Scientist: The target is a replication protein from the Terrabacteria group, possibly just one domain. The site spans several loops, helical stretches and a strand.

Its sequence is: MAENRKRNWVFVVYPESAPANWREELRGMLIPGFISPLHDSDLNADGERKKPHWHVMLTFKGLKSLEQVKEITDKLNAPAPQVCKDIRAYARYLCHLDNPEKAQYSSAQVESMGGADYLEKIRSAADTDAALSEMMDWCMENRCCSFFYLTNYARMNRPDWFRVLSQQRTQFLVSWLKSMSWDIKQGTF

The 63-residue starting minibinder is: SEFEDLYKNMSDEFALEVAKEALEELEDGTLKPLFTEEQRKQIKENAEMVVRIVESGKSIHDQ

Predicted structure:
């Protein structure tokens, strides 16, 4: 397999194998990353309990080879690391946020290291869709067809809406407001 | 080998259980959004090798 240098790596740590001070060792390396809650309630397909484990993400500022990251996992007596395909998907997997059929773990128990921000990493498209839905409901309730008015309301009163408006989906909402304005004029609203 | 690196600090019994859990997560699609197809193939090959070795009565550490 060709050697690749990547910034984002994941691995599993087992209590049965890990040195007692493994979290202190890892924390002291000052690498941006996350440690999941202890997954002690996961079930396999047969309903038997899986071995307890932590999921760890390291999001290096520079490119690292597999050998460089293996130096870390070897120190922790952990299995070899894998390149992280999708940072957000894996960050959400630390707590099974997209797997409602699996044991659920609190995102408040995720340890962020090296200045990383877990809550920012797990933001979902569903949070964006929820904000869009709320804005559309608000506009209908207030008969607001003005994107300018909506944007200023959000800027002052709903920073979560304003974040969505400033970063994405604005053309959809502008088109939708125009459609509502037409419906109001026709008396079909 | 690569399977030795993944399981090197595990007993044969523990490695067998972890390998079987990996195969289950491959089968049920849990790993699909997390890993590329190439990565999932390697995870599968390593886990299958551990199962083969241990279930034949051999140790993964004597390979």
């Amino acid at each position: 397999m060709a050697e690749n240098r990547k910034r984002n790596w994941v691995f599993v740590v087992y209590p049965e194998s890990a040195p007692a001070n493994w979290r202190e060792e890892l924390r002291g390396m000052l690498i941006p990353g996350f440690i999941s809650p202890l997954h002690d309630s996961d079930l396999n397909a047969d309903g038997e309990r899986k071995k307890p484990h932590w999921h760890v993400m390291l999001t290096f500022k520079g490119l690292k080879s597999l050998e460089q990251v293996k130096e870390i996992t070897d120190k922790l007596n952990a299995p070899a690391p894998q390149v992280c395909k999708d940072i957000r998907a894996y960050a959400r997997y630390l707590c099974h946020l997209d797997n409602p059929e699996k044991a659920q773990y609190s995102s408040a128990q995720v340890e962020s290291m090296g200045g990383a921000d877990y809550l920012e990493k797990i933001r979902s498209a569903a949070d964006t869709d929820a904000a869009l839905s709320e804005m559309m409901d608000w506009c209908m309730e207030n008969r607001c067809c003005s994107f300018f008015y909506l944007t200023n309301y959000a800027r002052m009163n709903r920073p979560d809406w304003f974040r969505v408006l400033s970063q994405q989906r604005t053309q959809f909402l502008v088109s939708w407001l125009k459609s509502m304005s037409w419906d109001i004029k026709q008396g079909t609203f | 080998s690569e399977f030795e690196d993944l399981y090197k600090n595990m007993s044969d019994e523990f490695a067998l259980e972890v390998a079987k859990e990996a195969l289950e997560e491959l089968e049920d699609g849990t790993l699909k959004p997390l890993f590329t197809e190439e990565q999932r193939k390697q995870i599968k090959e390593n886990a299958e090798m551990v199962v083969r070795i241990v279930e034949s009565g051999k140790s993964i550490h004597d390979q």

Colleague: All structures and outcomes here are model predictions, untested by experiment. The starting binder has no reliable pose.

Scientist: What does M10L/E24I/Q42Y do to the binder?

Colleague: Met10 is in a loop, Glu24 in helix 2 and Gln42 in helix 4, none with assignable contacts. The variant comes out behind in the prediction. It also lacks a pose, so contacts cannot explain why.

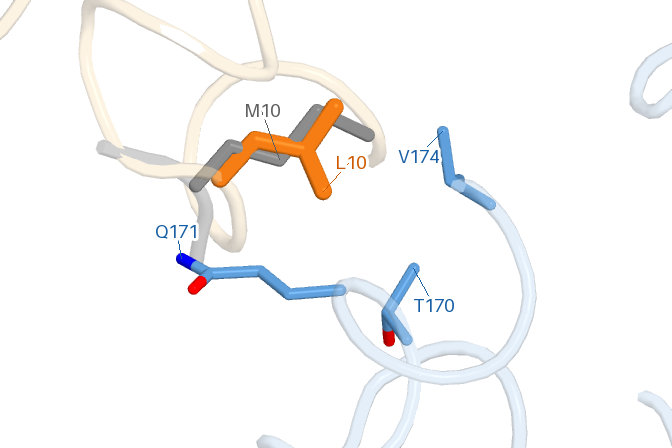
M10L near target Thr170, Gln171 and Val174, with the old binder overlaid on the new pose (old side chain gray, new orange, target blue). Here and below, any dashes link polar atoms that lie close in one sampled model; the description keeps to bonds found in a majority of the models.

Scientist: And E2V/L6M/T30E, at Glu2 and Leu6 in helix 1 and Thr30 in helix 3?

Colleague: Again there are no known contacts. It comes out behind in the prediction, still without a settled pose, so the start stays.

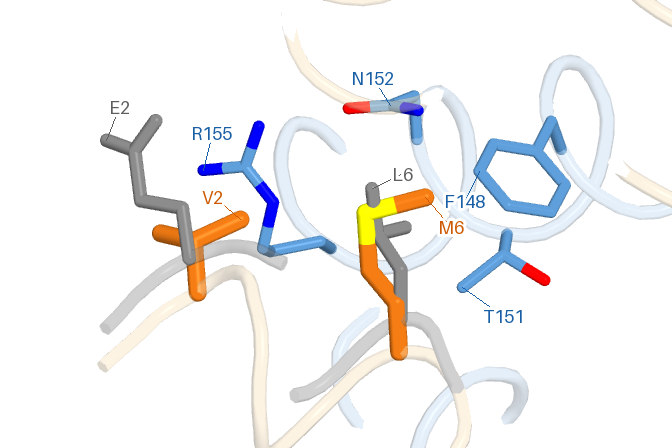
L6M/E2V near target Phe148, Thr151, Asn152 and Arg155, with the old binder overlaid on the new pose.

Scientist: What about L6Q/K32E/V50I, at Leu6, Lys32 in helix 3 and Val50 in helix 4, also without known partners?

Colleague: It comes out far ahead in the prediction and becomes the best design so far. A pose emerges: Gln6 grazes target Pro79, Ala80 and Gln82, Glu32 makes a backbone hydrogen bond with target Lys85, and Ile50 has no lasting contact. Removing a positive charge near Lys85 may help, but no mutation is isolated.

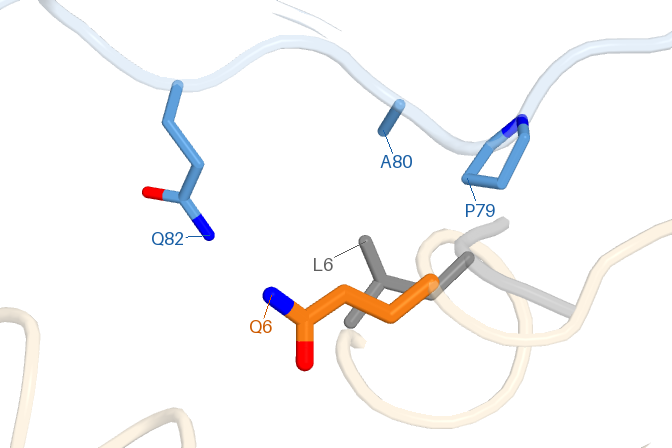
L6Q beside target Pro79, Ala80 and Gln82.

Scientist: From there, Q6R/F35L/I43K?

Colleague: Gln6 has those light contacts, loop residue Phe35 rests on target Val10 and Gln82, and Ile43 in helix 4 brushes Gln82. The set is predicted to destabilize the complex greatly. Arg6 hydrogen-bonds to the Ala80 backbone, but binder Asp5 loses its own bond there while gaining packing on target Lys70. Lys43 still brushes Gln82, and Leu35 only skims Gln82 and Lys85, perhaps fitting less well than the ring.

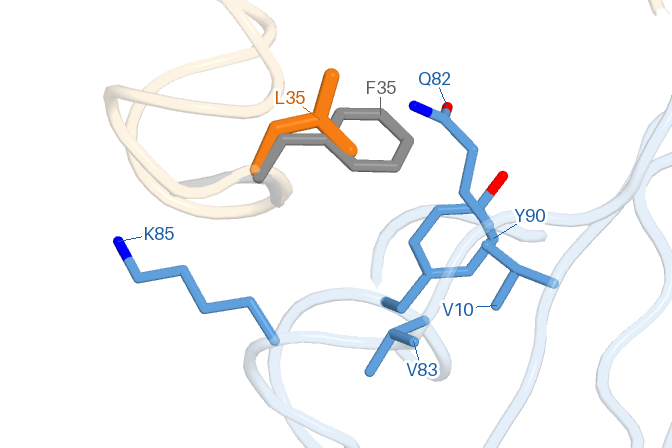
F35L with target Val10, Gln82, Val83, Lys85 and Tyr90.

Scientist: How does N9D/T30L/Q39E fare?

Colleague: Loop residue Asn9 grazes target Ser17 and Asn77. Thr30 packs against target Tyr93 and Lys102, hydrogen-bonding to the latter, and Gln39 in helix 4 bonds to the target's Val83 backbone. The variant comes out far behind in the prediction. The pose changes, putting Asp9 on target Phe162, Leu30 on Cys145 and Glu39 out of steady contact. The lost hydrogen bonds may have positioned the binder.

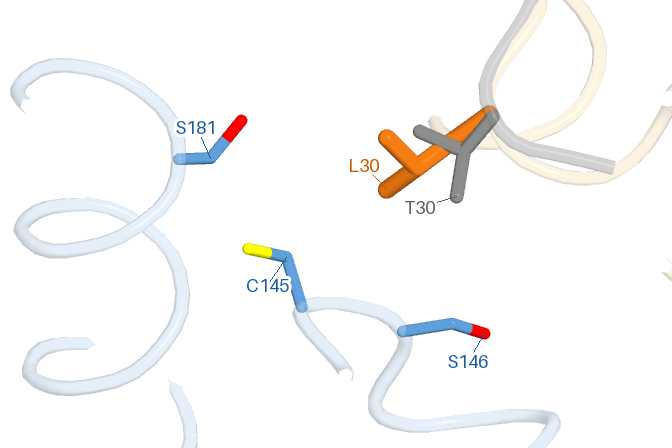
T30L near target Cys145, Ser146 and Ser181, with the old binder overlaid on the new pose.

Scientist: Next is Q6E/L34M. Besides Gln6's light contacts, what is involved?

Colleague: Leu34 in helix 3 nestles against target Ala89, Tyr90 and Tyr93. The pair is predicted to destabilize the complex. Yet Met34 keeps that packing and adds a backbone bond with Lys85, while Glu6 hydrogen-bonds to Gln82. The contacts don't explain the setback.

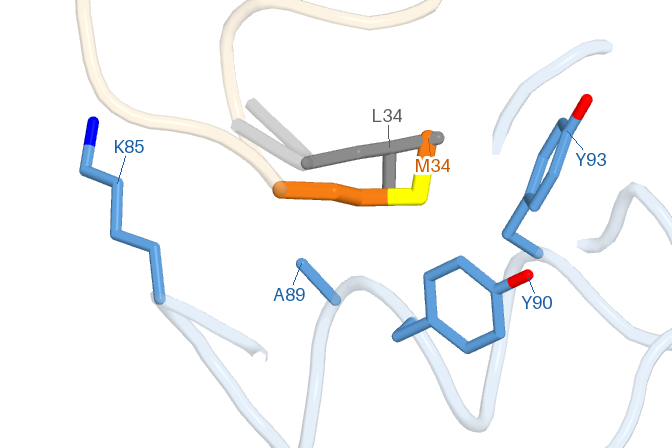
L34M among target Lys85, Ala89, Tyr90 and Tyr93.

Scientist: What happens with D5T/E21Q/E24K?

Colleague: Asp5 in helix 1 salt-bridges target Lys70 and bonds backbone to backbone with Ala80. In helix 2, Glu21 lies on target Lys50 and bonds to Lys51's backbone, while Glu24 lies on Asn44 and Ala45, bonding to Ala45's backbone. This comes out far behind in the prediction. The salt bridge and both glutamate hydrogen bonds vanish, although Lys24 pairs with target Asp46. Binder Glu25 and Asp28 also lose bonds to Tyr93 and Lys102. This lysine-rich surface probably prefers acids.

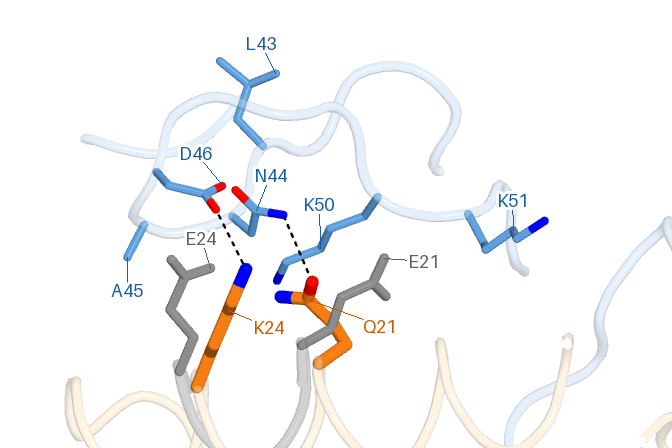
E24K/E21Q with target Asn44, Ala45, Asp46, Lys50 and Lys51.

Scientist: And F14G/E17K, both in helix 2?

Colleague: Binder Phe14 packs on target Tyr14, Glu16 and Lys51, and Glu17 salt-bridges Lys51. The pair is predicted to stabilize the complex and is carried forward. Gly14 only brushes Lys51, but Lys17 hydrogen-bonds to the target's Arg49 backbone and lies along Lys50 and Lys51. Binder Asn9 gains a backbone bond with target Ser17, and Glu21 gains packing on Asn44. Less bulk may let the helix settle differently, though neither mutation can be credited alone.

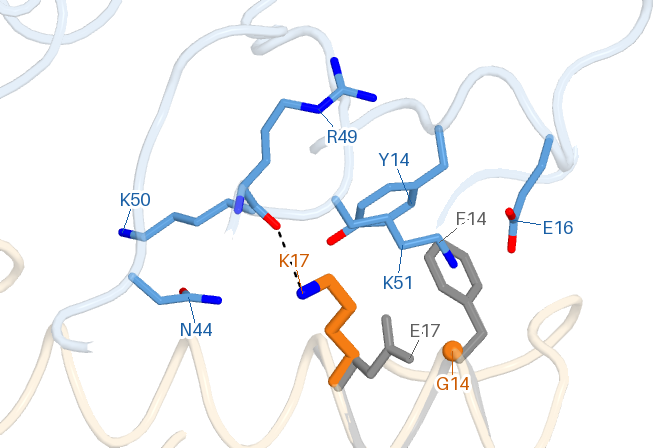
E17K/F14G with target Tyr14, Glu16, Arg49, Lys50 and Lys51.

Scientist: Building on that, K8L/E21R/E24D?

Colleague: Loop residue Lys8 salt-bridges target Asp74, while Glu21 and Glu24 bond to the Lys51 and Ala45 backbones. The prediction puts this far behind, with no dependable pose. Leucine cannot form the salt bridge, arginine may repel the target's lysines, and aspartate may fall short.

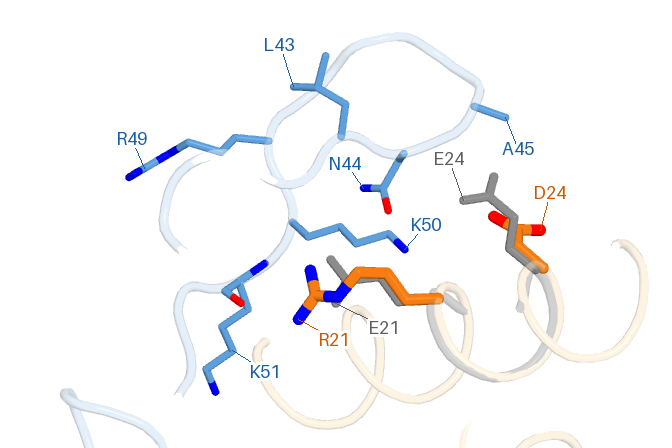
E21R/E24D near target Asn44, Ala45, Lys50 and Lys51, overlaid on the earlier pose.

Scientist: What of Q6L/K17E, which restores two starting residues?

Colleague: In the best design so far, Gln6 and Lys17 hydrogen-bond to the target's Ala80 and Arg49 backbones. The reversal comes out behind in the prediction. Leu6 merely skims Pro79, and Glu21 loses its Asn44 packing. Glu17 regains the Lys51 salt bridge and Asn9 bonds to Asn77, but these apparently don't compensate.

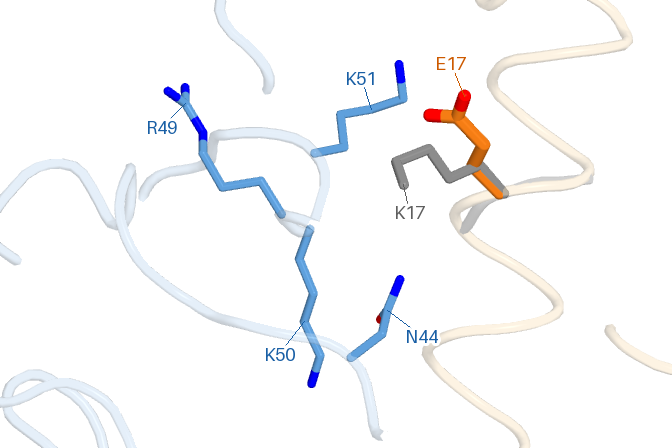
K17E beside target Asn44, Arg49, Lys50 and Lys51.

Scientist: Suppose we take K8M/E21R, leaving Glu24 alone?

Colleague: Lys8 pairs with target Asp74, and Glu21 contacts Asn44, Lys50 and Lys51. A large destabilization of the complex is predicted, and no clear pose remains. So shortening Glu24 isn't needed for such a loss; the missing salt bridge, the charge reversal or both could be responsible.

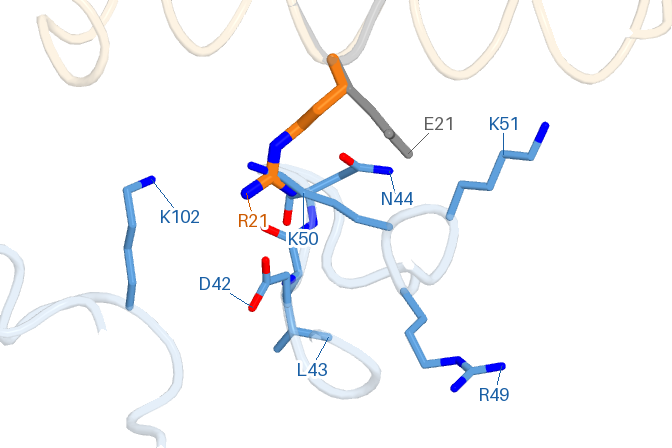
E21R near target Asn44, Arg49, Lys50 and Lys51, overlaid on the earlier pose.

Scientist: How about F35Q/Q39V?

Colleague: Phe35 covers target Val10 and Gln82, and Gln39 bonds to Val83's backbone. The variant comes out far behind in the prediction, its placement uncertain. Glutamine probably packs less well than the ring, and valine's side chain cannot hydrogen-bond.

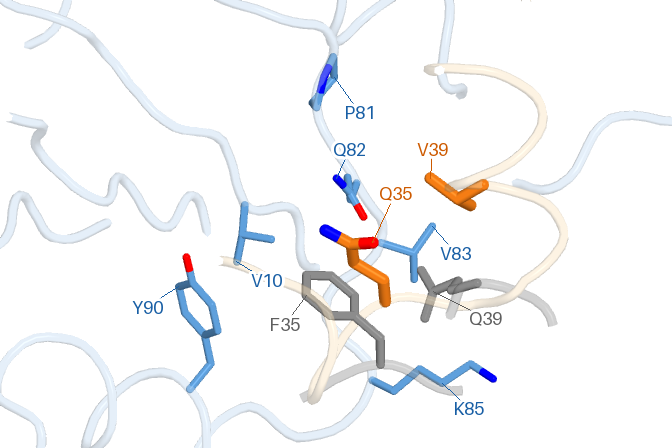
F35Q/Q39V with target Val10, Gln82, Val83 and Tyr90.

Scientist: Then E2Q/L34E/I43Y?

Colleague: Glu2 has no regular partner, Leu34 sits on target Ala89, Tyr90 and Tyr93, and Ile43 grazes Gln82. These mutations are predicted to destabilize the complex greatly, leaving no reliable pose. A charge on Leu34's hydrophobic patch is the likeliest cause.

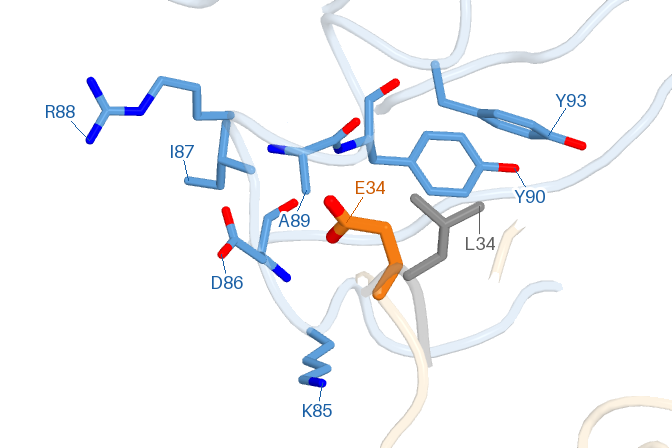
L34E near target Ala89, Tyr90 and Tyr93, overlaid on the earlier pose.

Scientist: What does E32Y/F35W/T36D do?

Colleague: Glu32 has its backbone bond with target Lys85, loop residue Thr36 packs on that lysine, and Phe35 lies on Val10 and Gln82. It comes out far behind in the prediction and loses its defined pose. Tryptophan may be too large, though the changes around Lys85 could matter as much.

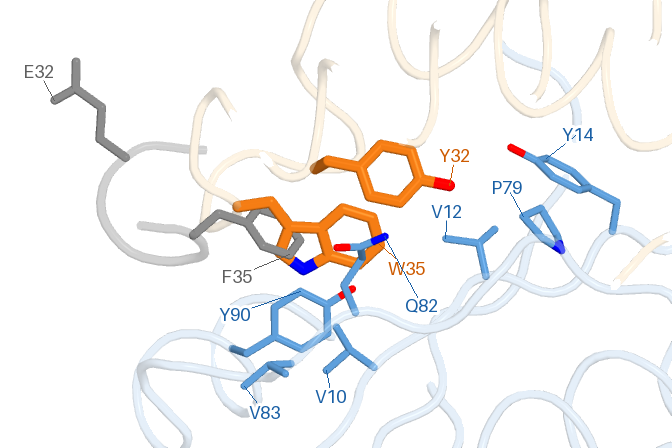
F35W/E32Y with target Val10, Tyr14, Gln82, Val83 and Tyr90.

Scientist: And V18A/L34W?

Colleague: Val18 in helix 2 packs on target Tyr14 and Lys51, and Leu34 on Ala89, Tyr90 and Tyr93. The complex is predicted to be much destabilized, with the binder's position unresolved. Alanine may leave a gap while tryptophan crowds the tyrosines.

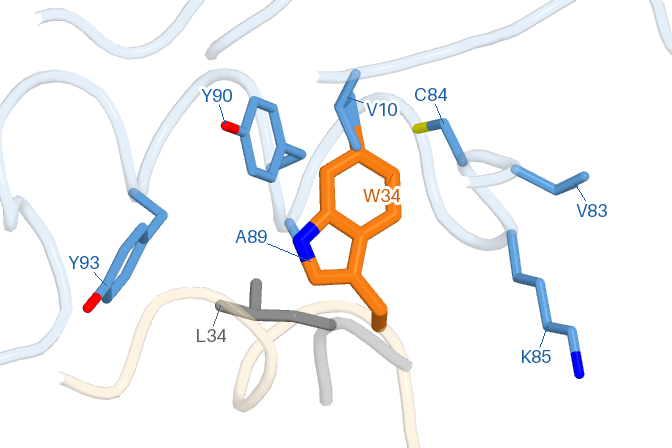
L34W among target Lys85, Ala89, Tyr90 and Tyr93.

Scientist: Where does M10W/E21T/D28W land?

Colleague: Met10 rests on target Tyr14, Glu21 contacts Asn44, Lys50 and Lys51, and Asp28 in helix 2 salt-bridges Lys102. It comes out far behind in the prediction, without a trustworthy pose. Removing acids that face lysines plausibly hurts, as might the added bulk.

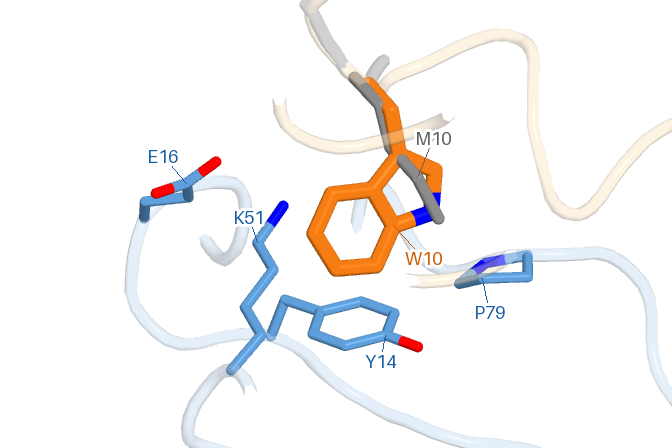
M10W near target Tyr14, Glu16, Lys51 and Pro79, overlaid on the earlier pose.

Scientist: What about D5W/E25M/L34Y?

Colleague: Asp5 salt-bridges target Lys70, Glu25 salt-bridges Lys50 and hydrogen-bonds to Tyr93, and Leu34 occupies its hydrophobic patch. The set is predicted to destabilize the complex greatly, and no firm pose survives. The new side chains cannot form those salt bridges, and tyrosine may not fit.

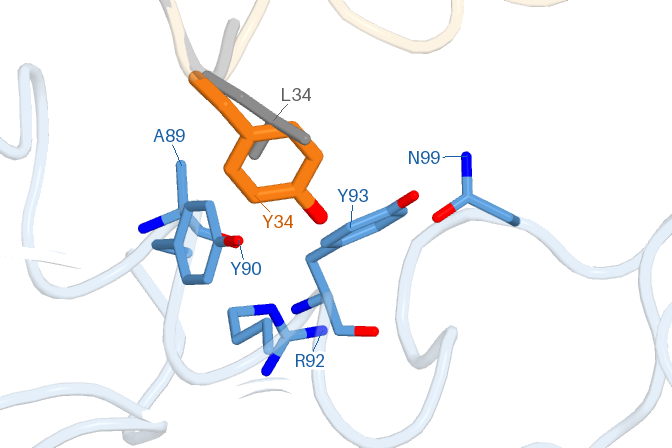
L34Y near target Ala89, Tyr90, Arg92 and Tyr93, overlaid on the earlier pose.

Scientist: Which design is best overall?

Colleague: The one combining L6Q/K32E/V50I with F14G/E17K. It comes out far ahead of the start in the prediction, with a confidently modelled interface.

Its sequence is: SEFEDQYKNMSDEGALKVAKEALEELEDGTLEPLFTEEQRKQIKENAEMIVRIVESGKSIHDQ

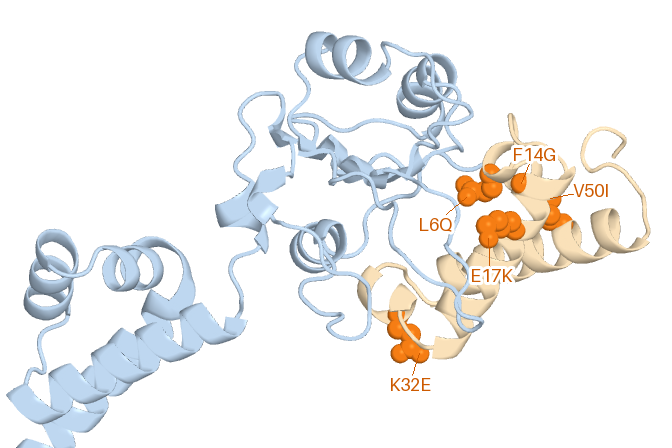
The final complex, with the target pale blue, the binder pale orange and side chains differing from the start as orange spheres.

Scientist: So what does this target want?

Colleague: Every round combines mutations, so individual roles are inferred. The predictions favor binder acids facing target lysines: Asp5 at Lys70, Glu21 and Glu25 at Lys50, and Asp28 at Lys102. Binder Lys8 complements target Asp74.

They also favor hydrogen bonds to the target's backbone, from Gln6 to Ala80, Lys17 to Arg49, Glu24 to Ala45 and Gln39 to Val83. Binder Thr30 bonds to Lys102, and Glu32 and Thr36 meet Lys85. For packing, they favor Leu34 on Ala89, Tyr90 and Tyr93, Phe35 on Val10, and Met10 and Val18 on Tyr14, with glycine at binder position 14.

They disfavor stripping the acids, arginine at position 21, charged or aromatic residues at 34, and replacing Phe35. An extra hydrogen bond or salt bridge does not by itself ensure a better predicted complex.